The target is a glyoxalase/fosfomycin resistance/dioxygenase domain-containing protein from Bacillota. Its site combines a helix with a neighbouring loop, mixing acidic, polar and hydrophobic side chains.

Target sequence: MILGVHHISFIVSSEKCVEFYKILGFTEFYRKERAYDLIILLEGYGIQLELFVDPRHPKRAEAMDEPLGLRHMAFKVANIECEIERLSNACNLQLDHELQVDKISADWIGERYVFIRDLDGNVVELHE

The binder is a 125-residue nanobody, which starts as: EVQLVESGGGLVQPGGSLRLSCAASGFKSAFYIMAWFRQAPGKEREGVSGIRSYDDATYYADSVKGRFTISSDNAKNTVYLQMNSLRPEDTAVYYCARRPFGLKINLIPSDYKYWGKGTLVTVSS

The two are predicted to dock like this:
């Protein structure tokens, strides 16, 4: 019997990108350096993130060239504008990085959402 | 690779008008605050006006309220400052600046990360 989602796994180019997910609210609980990469495990919101830090991988394709497969994670938020303010200022202060934020849109049933991107261009959705 | 470029400065008589432009390039966020600051010789840089990108909310320093108007043209990635009823005390170098998005528009220079090189406005007979 499936009991739930255990983790989501992906590759990032640097620990700076891992810090972005800590700014989102995840907490690091494990790390291991391997010969070719660094594994960092984060936890938050009832799931784990398994991050492989390895800058040798190709960059993600732009939206118009999206491959088949998973598109993005979406996080439930209380208010999009408040989260954009918090995340934009934290990314600027802690990462010296301007958060990429798209225009707010409505989903298929009229609920508000917005796309942001991590430092490697991976899409993260904030959904009310 | 991000850049802010001001233009439109010059010499104008008291009571005259000028329109400043700030062209932005290389920025990837739809959520930001743009502002105009100015610095007269021997004085600290002071805030003039700001505009918030997503709803075009505006803010003005008391010294320019009713005389200056900030606006944006998102299609051109450009912010404008229309300066009317100019006075000698408006003489300064005017700077365009950009900061991360905030719910309130403040005009505190240390909150702004990106700055243009400035354009000189001289109000004199």
């Amino acid at each position: 019997m499936i009991l739930g989602v255990h983790h989501i796994s992906f590759i990032v180019s640097s620990e700076k990108c891992v810090e972005f997910y800590k700014i989102l609210g995840f907490t690091e609980f494990y790390r291991k350096e391997r010969a070719y990469d660094l594994i960092i495990l984060l936890e938050g919101y009832g799931i784990q993130l398994e991050l492989f830090v390895d800058p040798r991988h190709p960059k993600r394709a732009e939206a118009m060239d999206e491959p088949l497969g998973l598109r993005h994670m979406a996080f439930k938020v209380a208010n999009i504008e408040c989260e954009i303010e918090r995340l934009s200022n934290a990314c600027n202060l802690q990462l010296d990085h301007e958060l990429q934020v798209d225009k707010i849109s409505a989903d298929w049933i009229g609920e508000r959402y917005v796309f942001i991107r991590d430092l490697d261009g991976n899409v993260v959705e904030l959904h009310e | 690779e991000v850049q802010l470029v001001e233009s439109g400065g010059g010499l104008v008589q008291p009571g005259g008008s000028l329109r400043l432009s700030c062209a932005a390039s290389g920025f990837k966020s739809a959520f930001y605050i743009m502002a105009w600051f100015r610095q007269a010789p021997g004085k600290e840089r002071e805030g003039v006006s700001g505009i918030r990108s997503y709803d075009d909310a505006t803010y003005y320093a008391d010294s320019v309220k009713g005389r200056f108007t900030i606006s944006s043209d998102n299609a051109k990635n450009t912010v404008y400052l229309q300066m009317n009823s100019l006075r000698p005390e408006d003489t300064a170098v005017y700077y365009c600046a950009r900061r991360p998005f905030g719910l309130k528009i403040n005009l505190i220079p240390s909150d702004y990360k990106y700055w243009g090189k400035g354009t000189l406005v001289t109000v004199s007979s």

Numbering runs sequentially along each chain, without an antibody scheme, and residues belong to the binder unless marked as the target's. The binder's CDR1 loop lies mainly along target residues Glu98 to Ile104, while CDR3 covers the target helix from Glu81 to Asn92. All structures and binding effects here are computed, not measured.

## Mutant 1: Phe31Lys and Leu103Gly

In the starting design, our first running best, Phe31 rests against target Ile84, Val101 and Ile104. Leu103 lies against target Glu81 and Glu85, its backbone hydrogen-bonded to the latter. Does the Phe31Lys/Leu103Gly mutant outperform the running best at binding?

Prediction: No, it underperforms badly.

No reliable bound structure emerges. Both substitutions remove hydrophobic bulk, a plausible cause, but their effects cannot be separated.

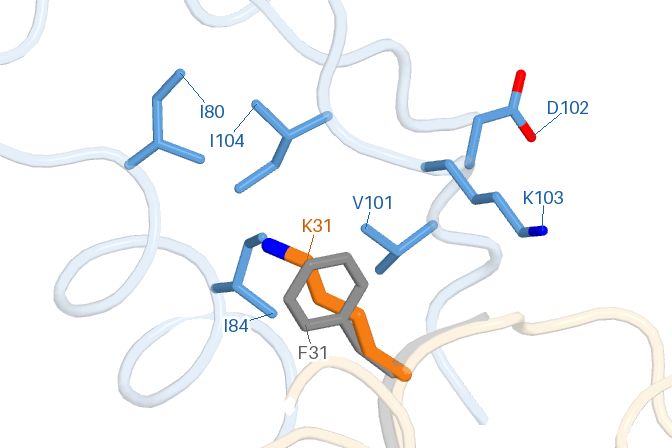
Phe31Lys overlaid on the earlier pose near target Ile84, Val101 and Ile104, with the old side chain gray, the new one orange and target residues blue. These views use one predicted model apiece and draw its polar contacts as dashes; the discussion ignores those that don't recur across predictions.

## Mutant 2: Phe27Gln and Leu103Asn

Phe27 in CDR1 only grazes target Glu98, while Leu103 covers target Glu81 and Glu85. Is Phe27Gln with Leu103Asn expected to enhance or reduce affinity?

Prediction: It is expected to reduce affinity sharply.

The binder's placement becomes uncertain. Losing Leu103 is common to both mutants so far, hinting that its packing matters, though Phe27Gln could contribute.

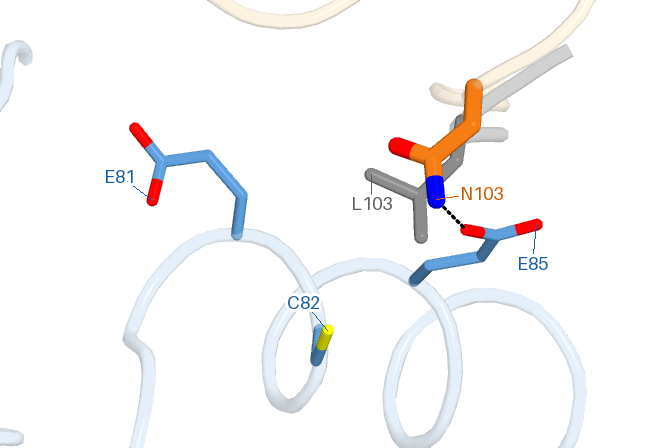
Leu103Asn beside target Glu81, Cys82 and Glu85.

## Mutant 3: Phe31Arg

Here Phe31, whose ring meets target Ile84, Val101 and Ile104, changes alone. Does Phe31Arg reduce the binder's affinity for the target?

Prediction: Yes, affinity seems to fall steeply.

There is no trustworthy pose to inspect. Those target residues form a greasy patch, which probably suits an aromatic ring much better than a charged group that needs water or polar partners.

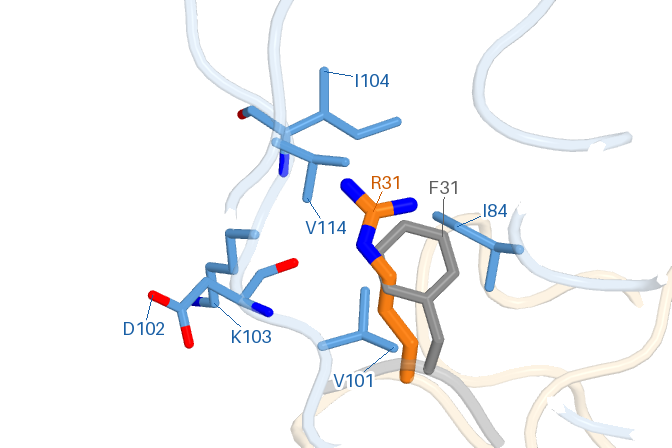
Phe31Arg overlaid on the earlier pose, near target Ile84, Val101 and Ile104.

## Mutant 4: Lys113Ala and Tyr114Trp

In CDR3, Lys113 forms a salt bridge with target Asp96 and hydrogen-bonds to its backbone and to target Asn92. Tyr114 just brushes target Glu98. Is binding enhanced by Lys113Ala with Tyr114Trp?

Prediction: Yes, it is enhanced, and both substitutions carry forward.

Ala113 keeps only a faint contact with target Asn92, but Trp114 settles against target Glu98. That glutamate also gains packing from Phe27 and a backbone hydrogen bond from Lys28, and Pro100 now reaches target Asn89. The larger ring may more than repay the lost salt bridge, although neither substitution is tested alone.

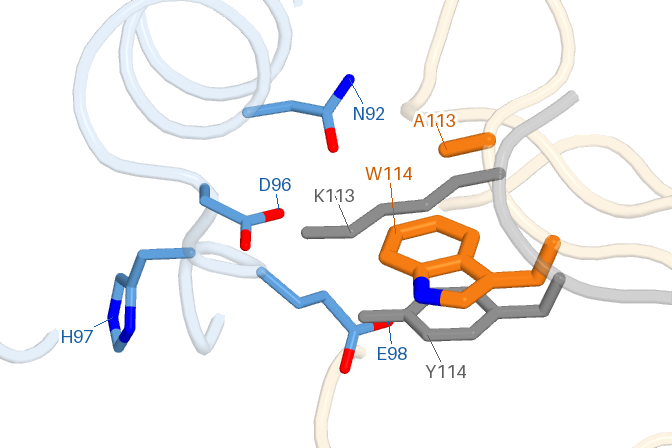
Lys113Ala and Tyr114Trp with target Asn92, Asp96 and Glu98.

## Mutant 5: Arg99Ile

Arg99 in CDR3 hydrogen-bonds to Asn89 on the target helix. Gain, loss or no change from Arg99Ile?

Prediction: A large loss.

The complex can no longer be modelled with confidence. Isoleucine's short, branched hydrocarbon cannot replace arginine's hydrogen bond or positive charge, and either could matter on this acidic surface.

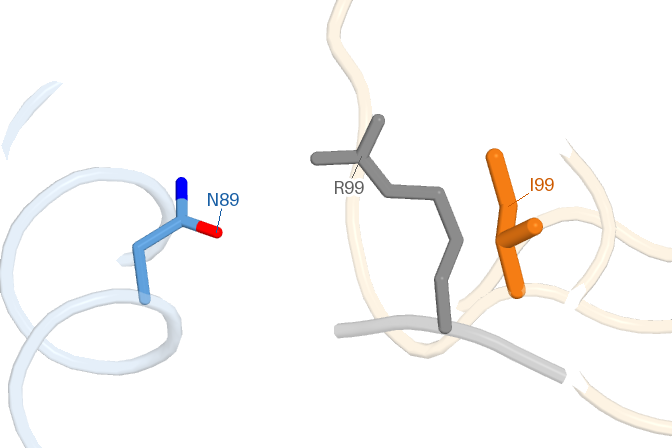
Arg99Ile next to target Asn89.

## Mutant 6: Tyr54Leu and Arg99Gln

Tyr54 in CDR2 leans on target Glu81, and Arg99 bonds to target Asn89. Does the Tyr54Leu/Arg99Gln mutant outperform the running best?

Prediction: No, it falls far short.

No convincing pose appears. Glutamine can form hydrogen bonds but may lack the necessary reach or charge. This pair alone cannot show whether losing the tyrosine also hurts.

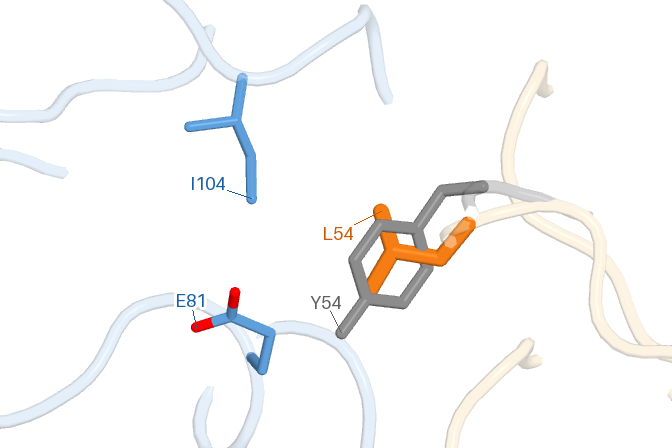
Tyr54Leu placed on the earlier pose, near target Glu81 and Ile104.

## Mutant 7: Lys28Val and Tyr54Asn

Lys28 in CDR1 touches target Gln100 and makes a backbone hydrogen bond to target Glu98, while Tyr54 contacts target Glu81. Is Lys28Val with Tyr54Asn expected to enhance or reduce affinity?

Prediction: It is expected to enhance affinity, and both substitutions join the running best.

Val28 keeps the lysine's contacts and adds packing against target Glu98, to which Ser29 gains a backbone hydrogen bond. Asn54 has no consistent target contact. A closer CDR1 fit could explain the gain, though the credit cannot be divided. The ring at position 54 appears dispensable here.

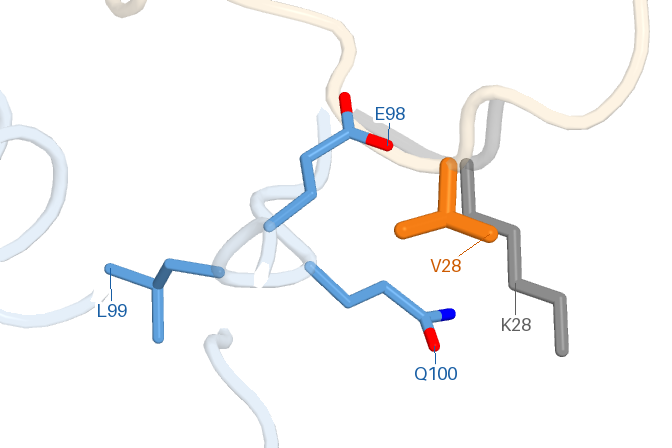
Lys28Val alongside target Glu98, Leu99 and Gln100.

## Mutant 8: Arg99Gln

Arg99 still hydrogen-bonds to target Asn89 in the updated running best. Does Arg99Gln on its own reduce affinity?

Prediction: Yes, affinity seems to drop greatly.

The bound arrangement is again uncertain, and this time one substitution is responsible. Polarity alone is apparently insufficient, which points to arginine's length, charge or bonding geometry.

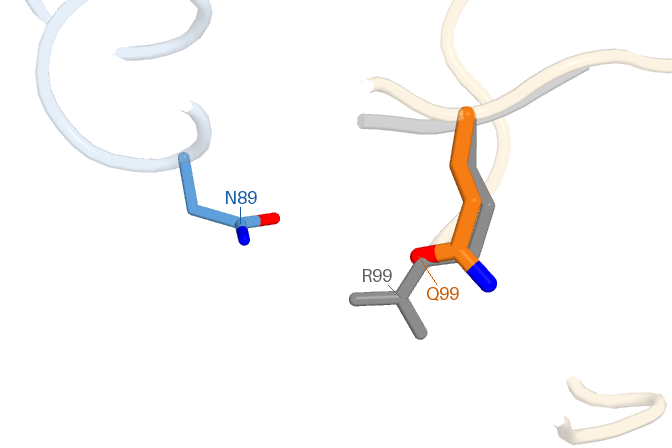
Arg99Gln superimposed on the earlier pose beside target Asn89.

## Mutant 9: Ser29Arg and Phe31Val

Ser29 sits against target Glu98 and bonds to it through the backbone. Phe31 covers target Ile84, Val101 and Ile104. Is binding enhanced by Ser29Arg with Phe31Val?

Prediction: No, it is greatly diminished.

With no dependable structure, two explanations remain open. Valine may be too small to span the hydrophobic patch, and arginine may crowd the target loop.

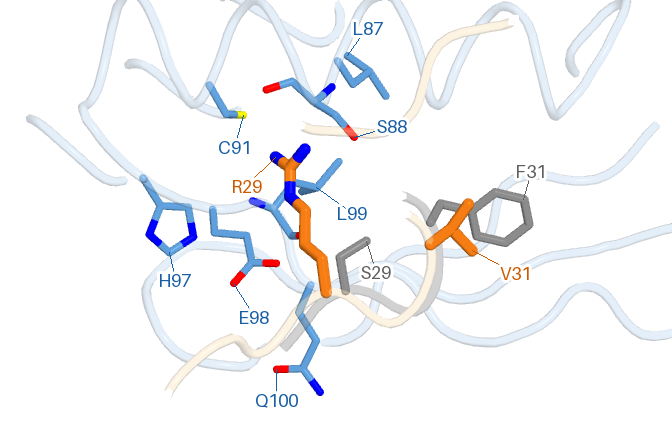
Ser29Arg and Phe31Val on the earlier pose, with target Ser88, Glu98 and Leu99.

## Mutant 10: Arg99Asn and Gly102His

Arg99 bonds to target Asn89, while nearby Gly102 scarcely meets target Glu85. Gain, loss or no change from Arg99Asn with Gly102His?

Prediction: A heavy loss.

The mutant has no well-defined placement. Given the earlier results at position 99, losing arginine is probably enough to explain this, so we learn little about histidine at 102.

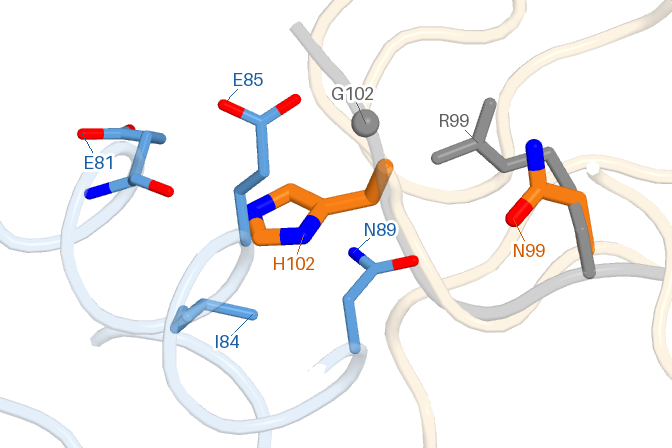
Arg99Asn and Gly102His on the earlier pose, near target Glu85 and Asn89.

## Mutant 11: Ala30Ser

Ala30 in CDR1 shares a backbone-to-backbone hydrogen bond with target Val101 and touches target Asp102 and Lys103. Does Ala30Ser outperform the running best?

Prediction: No, they perform about alike, so alanine stays.

Ser30 keeps the backbone pairing and the contact with target Asp102. It adds a hydrogen bond to the backbone of target Val101 but no longer rests on target Lys103. The new bond may do little more than replace one with water.

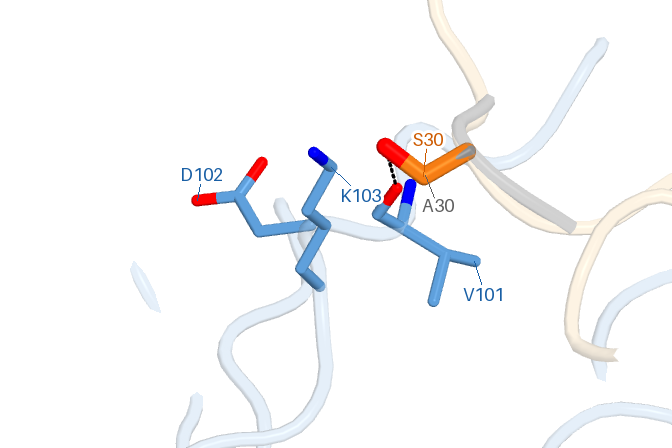
Ala30Ser with target Val101, Asp102 and Lys103.

## Mutant 12: Gly102Ser

Gly102 in CDR3 has no side chain and makes only glancing contact with target Glu85. Is Gly102Ser expected to enhance or reduce affinity?

Prediction: It is expected to enhance affinity, and Ser102 enters the running best.

The serine hydrogen-bonds to target Glu85. A small hydroxyl donor suits a carboxylate, so this bond is the likely reason. Replacing glycine may also steady the loop.

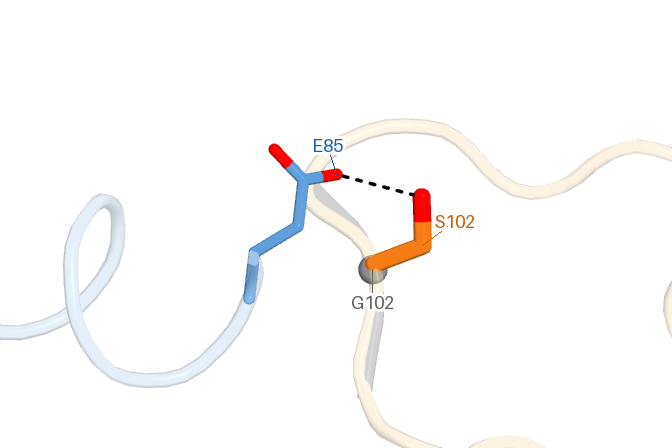
Gly102Ser beside target Glu85.

## Mutant 13: Phe101Glu

Phe101 in CDR3 lies across target Glu81, Ile84 and Glu85, with its backbone hydrogen-bonded to target Asn89. Does Phe101Glu reduce affinity?

Prediction: Yes, affinity seems to plunge.

No credible complex results. The substitution removes a broad nonpolar surface and would put a negative charge near two target glutamates, probably adding repulsion to lost packing.

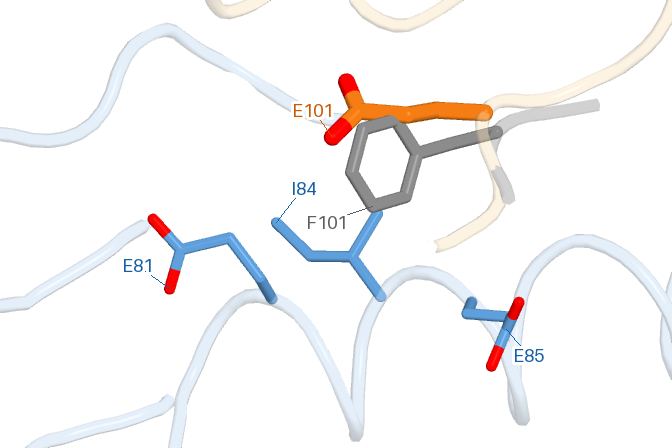
Phe101Glu overlaid on the earlier pose, near target Glu81, Ile84 and Glu85.

## Mutant 14: Phe101Ile

The same ring, spanning target Glu81, Ile84 and Glu85, now gives way to a branched hydrocarbon. Is binding enhanced by Phe101Ile?

Prediction: No, it is severely diminished.

The pose is unreliable even without an added charge. Hydrophobicity alone seems insufficient, suggesting that phenylalanine's size and flat shape matter against the helix.

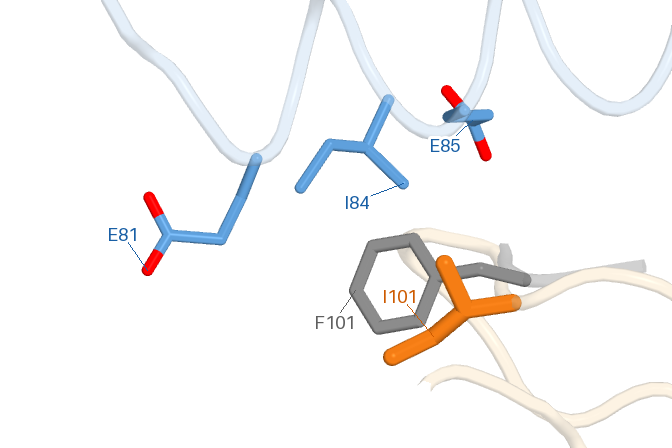
Phe101Ile placed on the earlier pose with target Glu81, Ile84 and Glu85.

## Mutant 15: Ser29Tyr and Arg99Ser

Ser29 meets target Glu98 through packing and a backbone hydrogen bond, and Arg99 bonds to target Asn89. Gain, loss or no change from Ser29Tyr with Arg99Ser?

Prediction: A major loss.

The binder cannot be placed reliably, as with every other replacement of Arg99. Tyrosine may also be too bulky at 29, but its effect is not isolated.

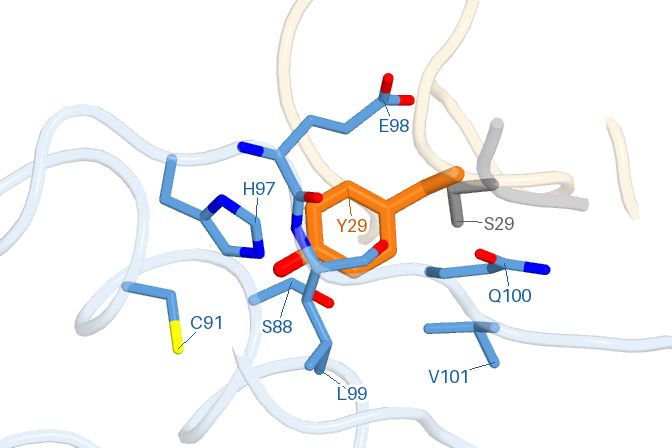
Ser29Tyr on the earlier pose, near target Glu98, Leu99 and Gln100.

## Mutant 16: Pro100Phe and Leu103Glu

Pro100 nestles against target Ser88, Asn89 and Asn92. Leu103 now contacts target Glu81, Cys82 and Glu85, keeping its backbone bond to the last. Does the Pro100Phe/Leu103Glu mutant outperform the running best?

Prediction: No, it underperforms by a wide margin.

Its binding geometry is unresolved. Replacing proline could reshape CDR3, while Glu103 would face like charges, and either might be responsible.

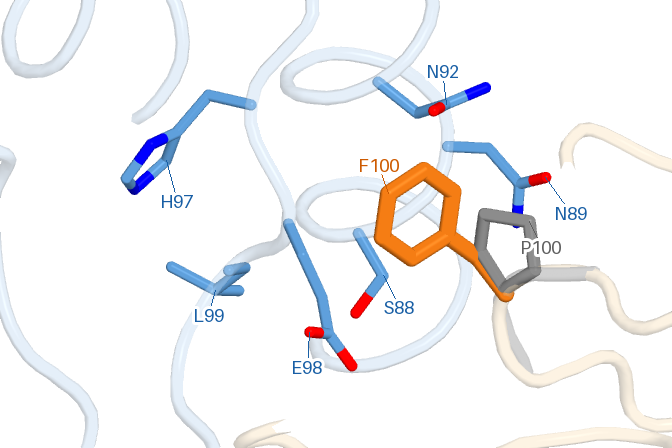
Pro100Phe superimposed on the earlier pose near target Ser88, Asn89 and Asn92.

## Mutant 17: Pro100Tyr and Phe101Asn

Pro100 touches target Ser88, Asn89 and Asn92, and Phe101 covers target Glu81, Ile84 and Glu85. Is Pro100Tyr with Phe101Asn expected to enhance or reduce affinity?

Prediction: It is expected to reduce affinity strongly.

No clear pose emerges. Losing the ring at 101 could suffice, as the single substitutions there suggest, and an aromatic residue next door does not appear to make up for it.

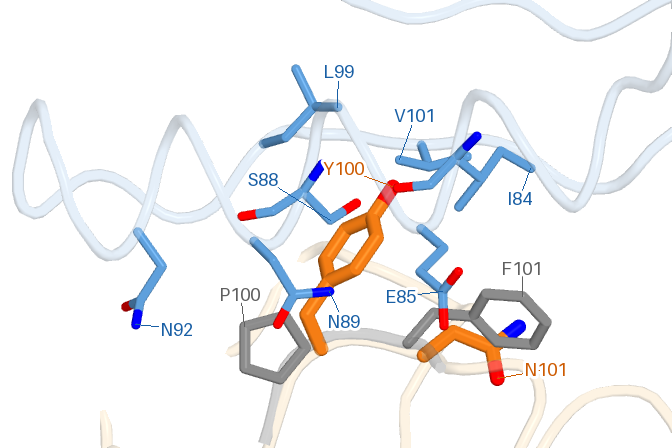
Pro100Tyr and Phe101Asn on the earlier pose, with target Ile84, Glu85, Ser88 and Asn89.

## The overall best design

The best design is mutant 12, carrying Lys28Val, Tyr54Asn, Gly102Ser, Lys113Ala and Tyr114Trp. It is predicted to bind far better than the starting design, with a confidently modelled interface.

Final sequence: EVQLVESGGGLVQPGGSLRLSCAASGFVSAFYIMAWFRQAPGKEREGVSGIRSNDDATYYADSVKGRFTISSDNAKNTVYLQMNSLRPEDTAVYYCARRPFSLKINLIPSDYAWWGKGTLVTVSS

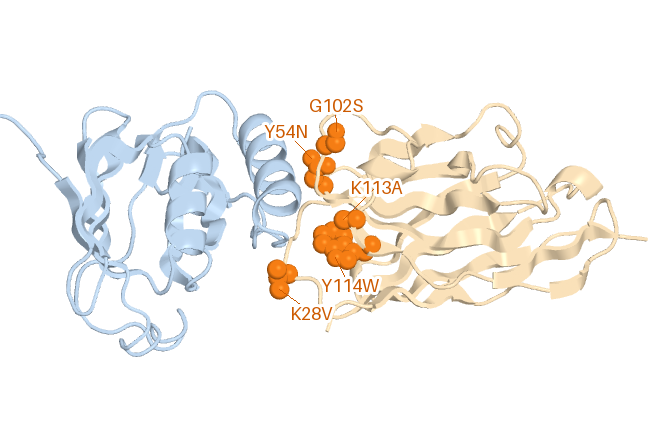
The final complex, with the target pale blue, the binder pale orange and side chains that differ from the start as orange spheres.

## What this target wants

The predictions favor three anchors, each supported by single substitutions: Phe31 on the hydrophobic patch of target Ile84, Val101 and Ile104, Phe101 against the target helix, and Arg99 reaching target Asn89. Compact Pro100 and nonpolar Leu103 also look worth keeping, though they change only alongside other residues.

Around these anchors, the predictions favor meeting the target's glutamates with hydrogen bonds and close packing. A small donor, Ser102, suits target Glu85. Phe27, Val28, Ser29 and Trp114 gather around target Glu98, which keeps its salt bridge with Arg98. Position 30 pairs through its backbone and accepts alanine or serine, while Tyr54 and Lys113 can be given up in the combinations tried.

The predictions argue against a positive charge at 31, a smaller or acidic residue at 101, and shorter, neutral replacements for Arg99. More tentatively, they disfavor bulky residues at 29 or 100, and glycine or polar residues at 103.